Fitting a minibinder to a FlgN family protein

How do you cover an oily stretch of protein surface without stranding the charges scattered through it? That is the problem posed by this target, a FlgN family protein from an unclassified Desulfotomaculum, whose helices mix methionines, leucines and tryptophans with lysines and arginines. All structures and outcomes here are model predictions, so experiments might show something different.

The target sequence: MKMTCTADEIITVIQKQKSAYSTLKELILLTENEIKLGNWGEATQIWKMEAEIRERITDLSLYNNHSSLFTSPIVKDAFSELINEAKEVKIKMGLLLNLMTNCMLIKIQENKILNKTRDTLQAYRRNIIPSPRFIQKDF

The starting design, an 86-residue minibinder with three helices: MDEVEKLIKEYLKTYKKFEKLLKKLKKELKKIKKEAKKSGDELAEIIAEIKIYYRFIDSGGFKYMRKMLKLAKKIDKLLKLKKKKK

The predicted pose of the binder on its target:
């Protein structure tokens, strides 16, 4: 594969990558909103659209031999903006996974209580929607 | 009575599958962060994390969530009917 390219070509690639991340950010927010509304079918469809966009994302490794072009202020600025967009997508993905984890976490540490009586089960079901207190897990 | 217990068992079984998936994700995240840190490529590290999150969801994250919510709704309905009968 040829590795020769100009600064304009690298900037064009960076801008296309930024656009892909911007689209992902919007779709992740839509997925989050559908999950909050309980619309898991709709969330699944939006997730399929995200899968197509995420295939466009690359680490720019094909351009590693052009490190001198990345000393250009214009290229450095464009790349810095790309890094910021990618970080925002990563953060929103983490928040989405926390939301999903909390939705899946029934307060089953009340499992010990759940095994005692059927009436405890009724209290348990009221807390299917997670409390913000348990969102802090690393993922 | 028996039916509610069956639904709770199915709910807990599904949660255990979800837990296994989360453990696999955490293990993969640690591994990829170590590899990306060696490269020094900040963008590659971010992409690797994004891809692991997508893999988690594609491997069953949404599927298990939907199943557990369905089961929870059935359990709630049956418990309400038992209360009204009294």
């Amino acid at each position: 594969m040829k590795m020769t390219c100009t600064a304009d070509e690298i900037i064009t690639v960076i801008q296309k990558q930024k656009s892909a991340y911007s689209t992902l950010k919007e779709l992740i927010l839509l997925t989050e909103n559908e999950i909050k509304l309980g619309n898991w079918g709709e969330a699944t469809q939006i997730w399929k659209m995200e899968a197509e966009i995420r295939e466009r994302i690359t680490d720019l490794s094909l351009y590693n031999n052009h490190s001198s072009l990345f000393t250009s202020p214009i290229v450095k600025d464009a790349f810095s903006e790309l890094i910021n967009e990618a970080k925002e997508v990563k953060i929103k993905m983490g928040l989405l996974l926390n939301l999903m984890t909390n939705c899946m976490l029934i307060k089953i540490q009340e499992n010990k209580i759940l095994n005692k009586t059927r009436d405890t089960l009724q209290a348990y079901r009221r807390n299917i929607i997670p409390s913000p207190r348990f969102i802090q897990k690393d993922f | 009575m028996d039916e509610v217990e069956k639904l709770i068992k199915e709910y807990l079984k599904t949660y255990k599958k979800f837990e296994k998936l989360l453990k696999k994700l955490k293990k993969e995240l640690k591994k990829i962060k170590k590899e990306a840190k060696k490269s020094g490529d900040e963008l590659a590290e971010i992409i690797a994390e994004i891809k692991i999150y997508y893999r988690f969801i594609d491997s069953g994250g949404f599927k298990y969530m939907r199943k557990m919510l369905k089961l929870a709704k059935k359990i709630d309905k049956l418990l309400k009917l038992k209360k009204k009968k009294k």

Each step makes substitutions in the binder and is compared with the parent, the best design so far. Only an improvement is carried forward.

Step 1. Do F18L, I47V and L79I strengthen, weaken or preserve binding?

Result: They preserve it, by this estimate. Binder position 18 lets go of target T101 and M104, while V47 adds target L60 and I79 reaches target I113. The pose shifts, and the gains may offset the losses.

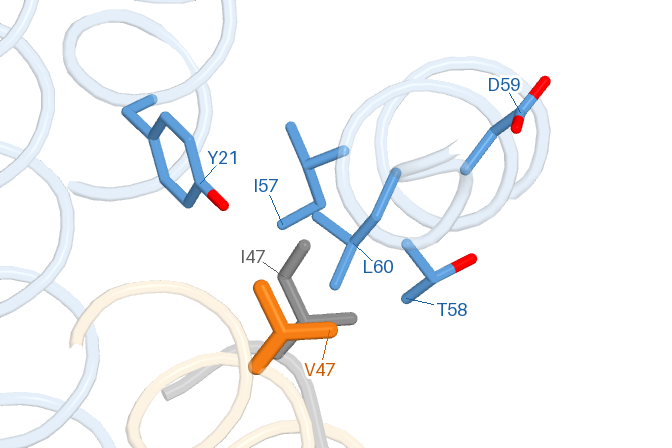
I47V near target T58 and L60, with the old side chain gray, the new one orange and target residues blue. Throughout, dashed lines are the polar contacts of just the one model drawn; the discussion ignores those that don't recur across predictions.

Step 2. Which binds more strongly, the parent or the variant with K9I, Y11L and Y15Q?

Result: The variant is predicted to be stronger and becomes the parent. In helix 1, binder position 11 moves from target I108 to N111, and Q15 keeps target I108 but gives up M104 and L105. Binder position 9 makes no lasting contact either way. These contacts do not readily explain the gain.

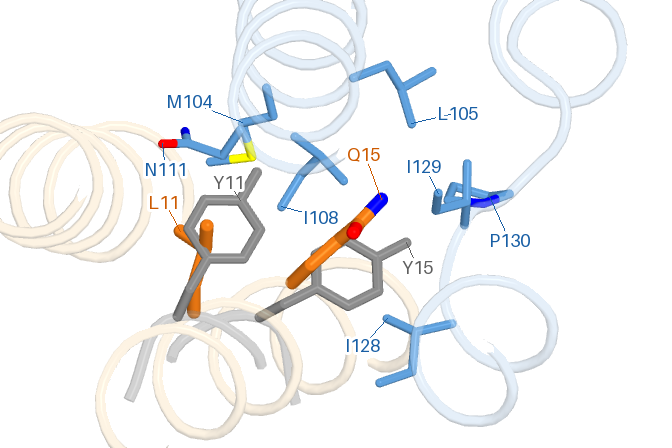
Y15Q and Y11L beside target M104, L105, I108 and N111.

Step 3. Do V4N, E19V and E42V make the association less stable?

Result: No, modelled stability is about the same. Binder position 42 loses its salt bridge to target K87 but still rests on target I83, suggesting that the charge pair is dispensable. The other two sites have little or no contact.

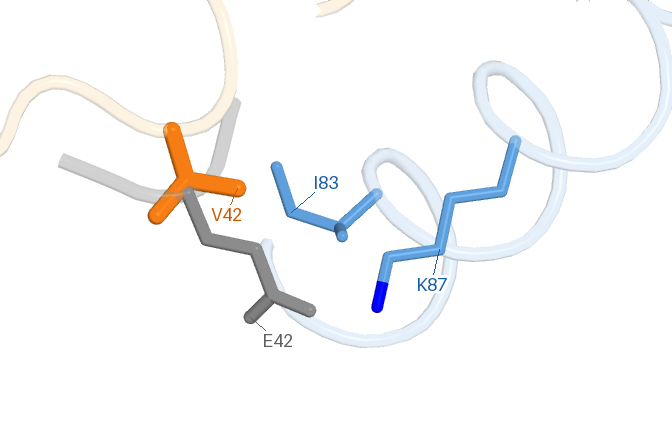
E42V next to target I83 and K87.

Step 4. Would a variant with K26R, K51N and M65F bind better or worse than the parent?

Result: Neither; the prediction is about level. Binder F65 keeps the methionine's partners and adds target M100, while N51 loosens the contact with target T58. Binder position 26 stays out of the interface.

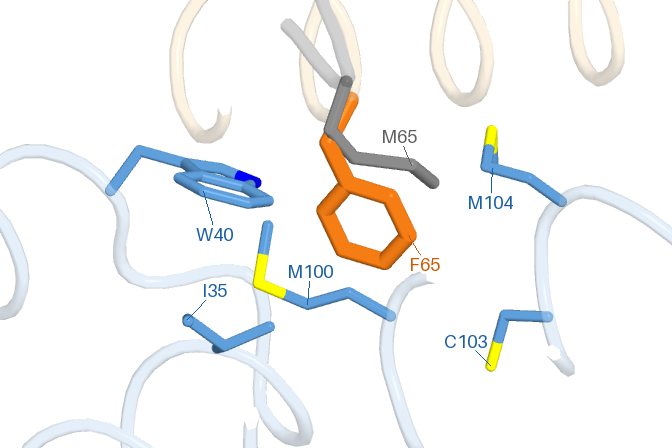
M65F among target W40, M100, C103 and M104.

Step 5. Would dropping F62K mean missing a better binder?

Result: No, predicted binding declines. Binder F62, in helix 3, nestles among target T31, I35, W40, A43, T44, W47 and M100. Lysine keeps only target W47, and the pose shifts. A flexible, charged chain is probably a poor replacement for a ring in this largely nonpolar pocket.

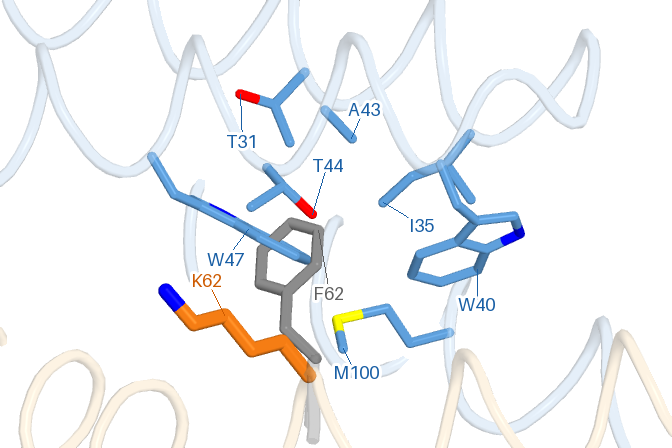
F62K with target T31, I35, W40, W47 and M100.

Step 6. Does Q15K strengthen, weaken or preserve binding?

Result: It weakens it, by this estimate. Either side chain lies against target I108, but the pose shifts and binder L11 trades target N111 for L114. A charge beside the oily isoleucine may be unwelcome, though the contacts leave the cause open.

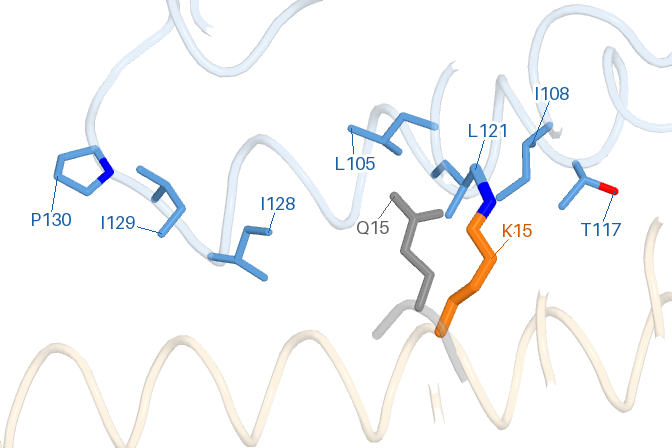
Q15K near target L105 and I108.

Step 7. Rank I50T, K51R and D58A together against the parent: which binds more strongly?

Result: The parent, according to the prediction. Binder A58 cannot keep the hydrogen bond to target W47, and the more polar T50 exchanges target V89 for M93. Binder R51 gains a hydrogen bond to target T58 but brings its positive charge close to target R54. Any of the three could contribute.

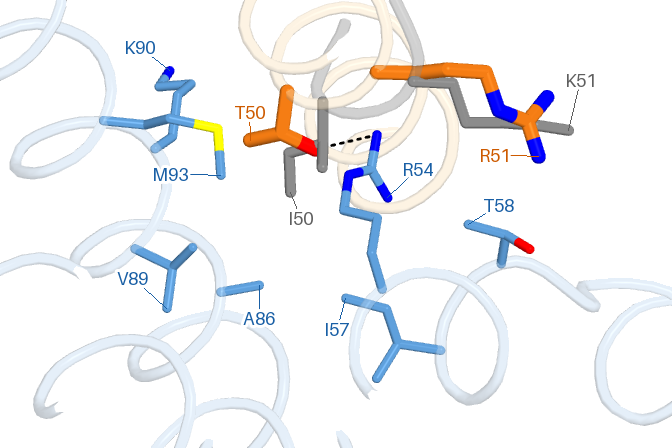
I50T and K51R with target R54, T58, V89, K90 and M93.

Step 8. Do L43V, I50E and F62Y destabilize the association?

Result: Yes, it is computed to be far less stable. Binder V43 withdraws from target L60, Y63 and F79, and E50 puts a charge against target M93. Binder Y62 retains only target W40 and M100 from its pocket, and the pose shifts. Disturbing three nonpolar contacts at once is a plausible cause.

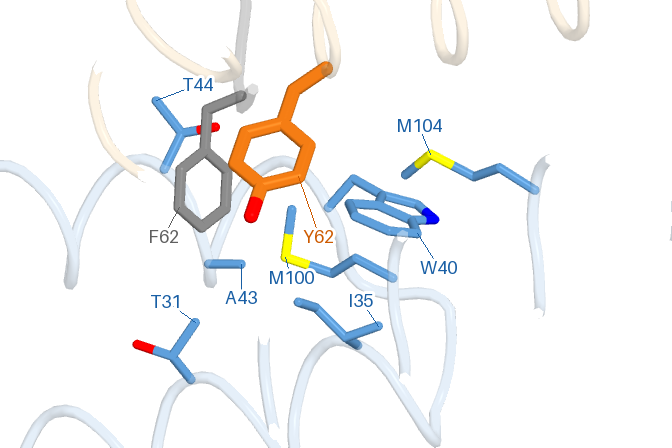
F62Y with target I35, W40, T44 and M100.

Step 9. Would the M68W variant bind better or worse than the parent?

Result: Better, as modelled, and it becomes the parent. Methionine at this helix 3 position lies against target M104 alone, whereas tryptophan spans target M104, K107 and I108. The broad ring probably buries more nonpolar surface, perhaps including the lysine's carbon chain. Elsewhere, binder F56 regains target L97 and binder Q15 leaves target I108.

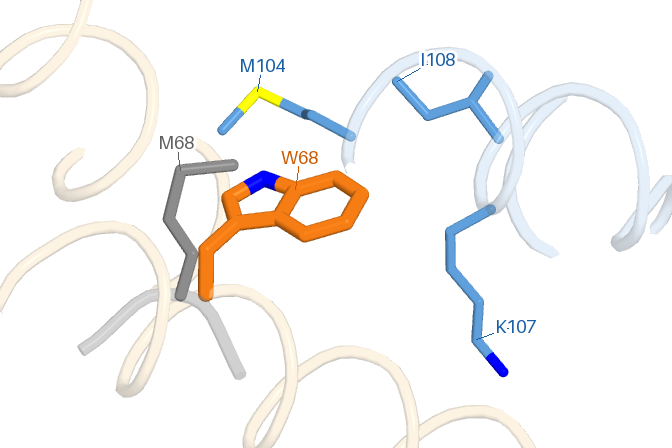
M68W beside target M104, K107 and I108.

Step 10. Would passing over I47V mean missing a better binder?

Result: No, expected binding is about the same. The smaller side chain keeps target L60 and swaps target I57 for T58. This helix 2 site seems to accept either branched residue, consistent with step 1.

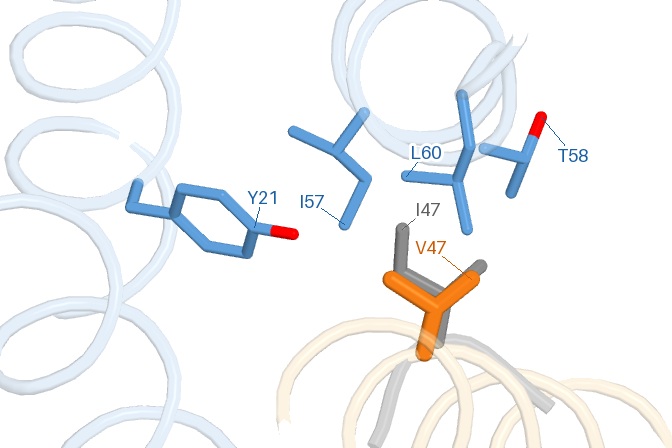
I47V near target I57, T58 and L60.

Step 11. Do L25V, E49D and F56I strengthen, weaken or preserve binding?

Result: They weaken it, by this estimate. Binder V25 no longer reaches target L97, and binder I56 keeps that leucine but loses target M100. Binder D49 maintains the salt bridge to target K90, so reduced nonpolar contact is the likelier explanation.

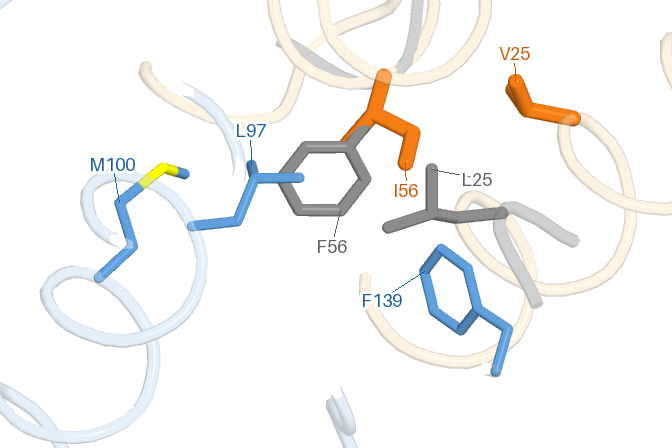
F56I and L25V with target L97 and M100.

Step 12. Which binds more strongly, the L12F variant or the parent?

Result: Neither; they are predicted to be equivalent. Binder L12 only grazes target R118 and L121, while phenylalanine settles against both. Closer contact alone brings no clear benefit here.

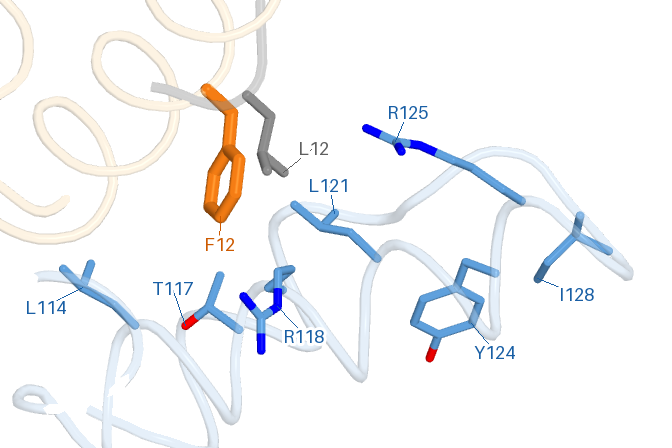
L12F near target R118 and L121.

Step 13. Do I9L, L22I and M65F make the association less stable?

Result: No, computed stability hardly changes. Binder I22 adds target L97, and binder L9 loses a glancing contact with target L121. Binder F65 adds target C103, again widening its reach without an evident payoff.

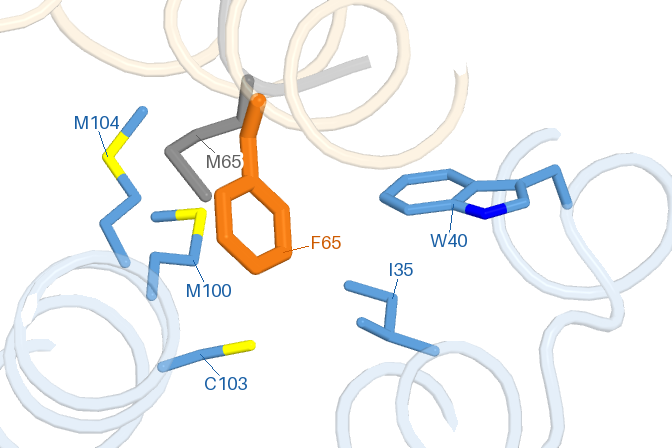
M65F with target W40, M100, C103 and M104.

Step 14. Would a variant with L12F, Y54F and I57L bind better or worse than the parent?

Result: Better, by prediction, and all three are carried forward. Without its hydroxyl, binder position 54 gives up a hydrogen bond to target E50 and gains target L24, I57 and M93, surroundings that suit a plain ring. Binder L57 adds target M100, and F12 covers target L114, T117, R118 and L121. Since L12F alone is neutral, the gain probably involves one or both helix 2 substitutions.

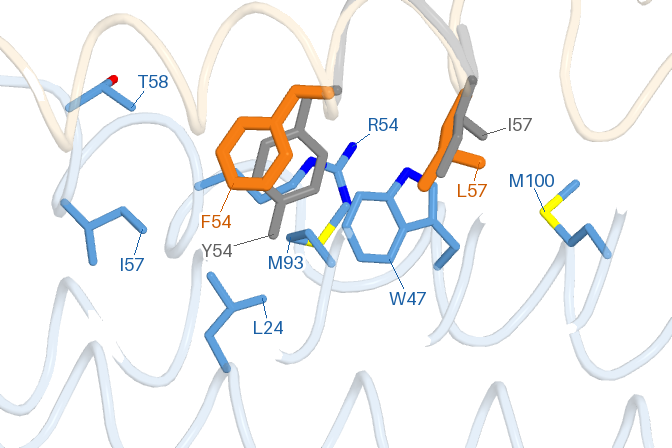
Y54F and I57L among target L24, W47, R54, M93 and M100.

Step 15. Would leaving out the variant with L25S, F56H and D58S mean missing a better binder?

Result: No, predicted binding falls sharply. Binder positions 25 and 56 turn polar and both leave target L97. Binder S58 loses the hydrogen bond to target W47 and the salt bridge to target R54. The binder adopts a different pose, so individual losses could be causes or consequences.

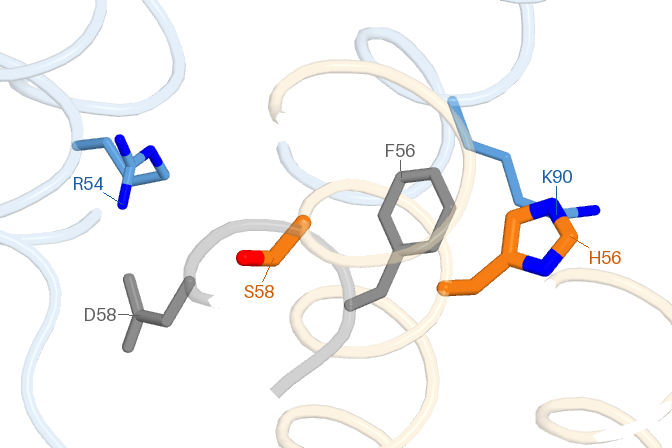
D58S and F56H near target R54 and K90, with the old binder laid onto the new pose.

Step 16. Do F54T, D58E and I75V strengthen, weaken or preserve binding?

Result: They weaken it greatly, by this estimate. In a different pose, binder T54 hydrogen bonds to target Q17 and Y21, E58 only brushes target R54 and I57, and position 75 moves from target L114 to K107. The new hydrogen bonds apparently cannot make up for the lost ring and the aspartate's pairings.

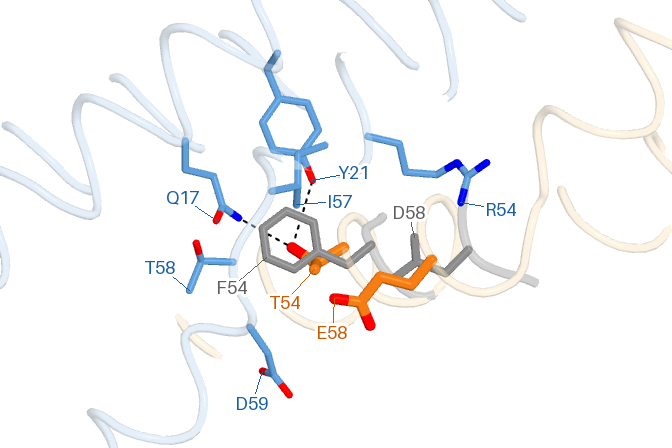
F54T and D58E near target Q17, Y21, R54 and I57, with the old binder laid onto the new pose.

Step 17. Rank V4F, L22V and Y53H together against the parent: which binds more strongly?

Result: Neither; the model finds them equivalent. Binder H53 keeps target M93 but loses G94 and L97, and binder V22 moves from target L97 to T101. Binder F4 picks up target I113, which may compensate.

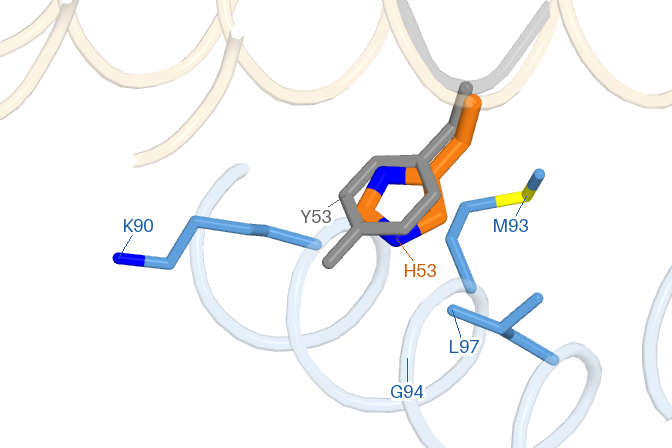
Y53H beside target M93, G94 and L97.

The best design overall comes from step 14 and carries K9I, Y11L, L12F, Y15Q, Y54F, I57L and M68W. It is predicted to bind far better than the starting design, with a confidently modelled interface.

Its sequence: MDEVEKLIIELFKTQKKFEKLLKKLKKELKKIKKEAKKSGDELAEIIAEIKIYFRFLDSGGFKYMRKWLKLAKKIDKLLKLKKKKK

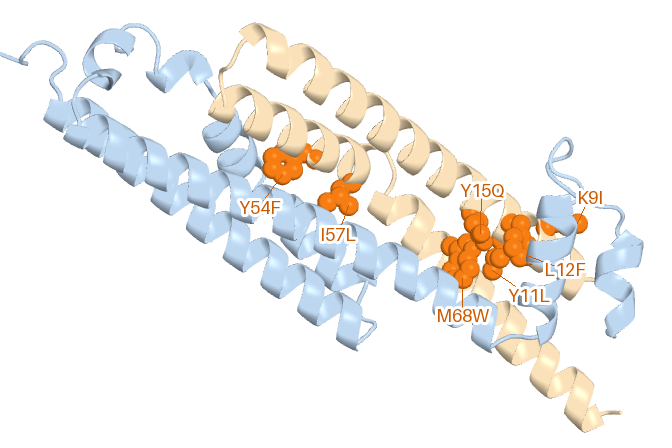
The final complex, with the target pale blue, the binder pale orange and side chains that differ from the start as orange spheres.

So what does this target want? The predictions favor large nonpolar side chains on binder helices 2 and 3. The clearest cases, each tested alone, are F62 in the pocket by target W40, W47 and M100, and W68 across target M104, K107 and I108. Grouped substitutions also support binder F54 and L57 around target W47, L25 and F56 over target L97, L43 by target F79, and I50 by target V89.

Among polar residues, the predictions favor binder Q15 over lysine. They also point to keeping binder D58, which pairs with target W47 and R54: every variant replacing it fares worse, although none changes it alone. The salt bridge from binder E42 looks optional, and there is latitude for isoleucine or valine at binder position 47 and methionine or phenylalanine at 65.

The changes to avoid, by these predictions, are putting charge into the pocket that holds binder F62, and shrinking several nonpolar interface residues together or making them polar.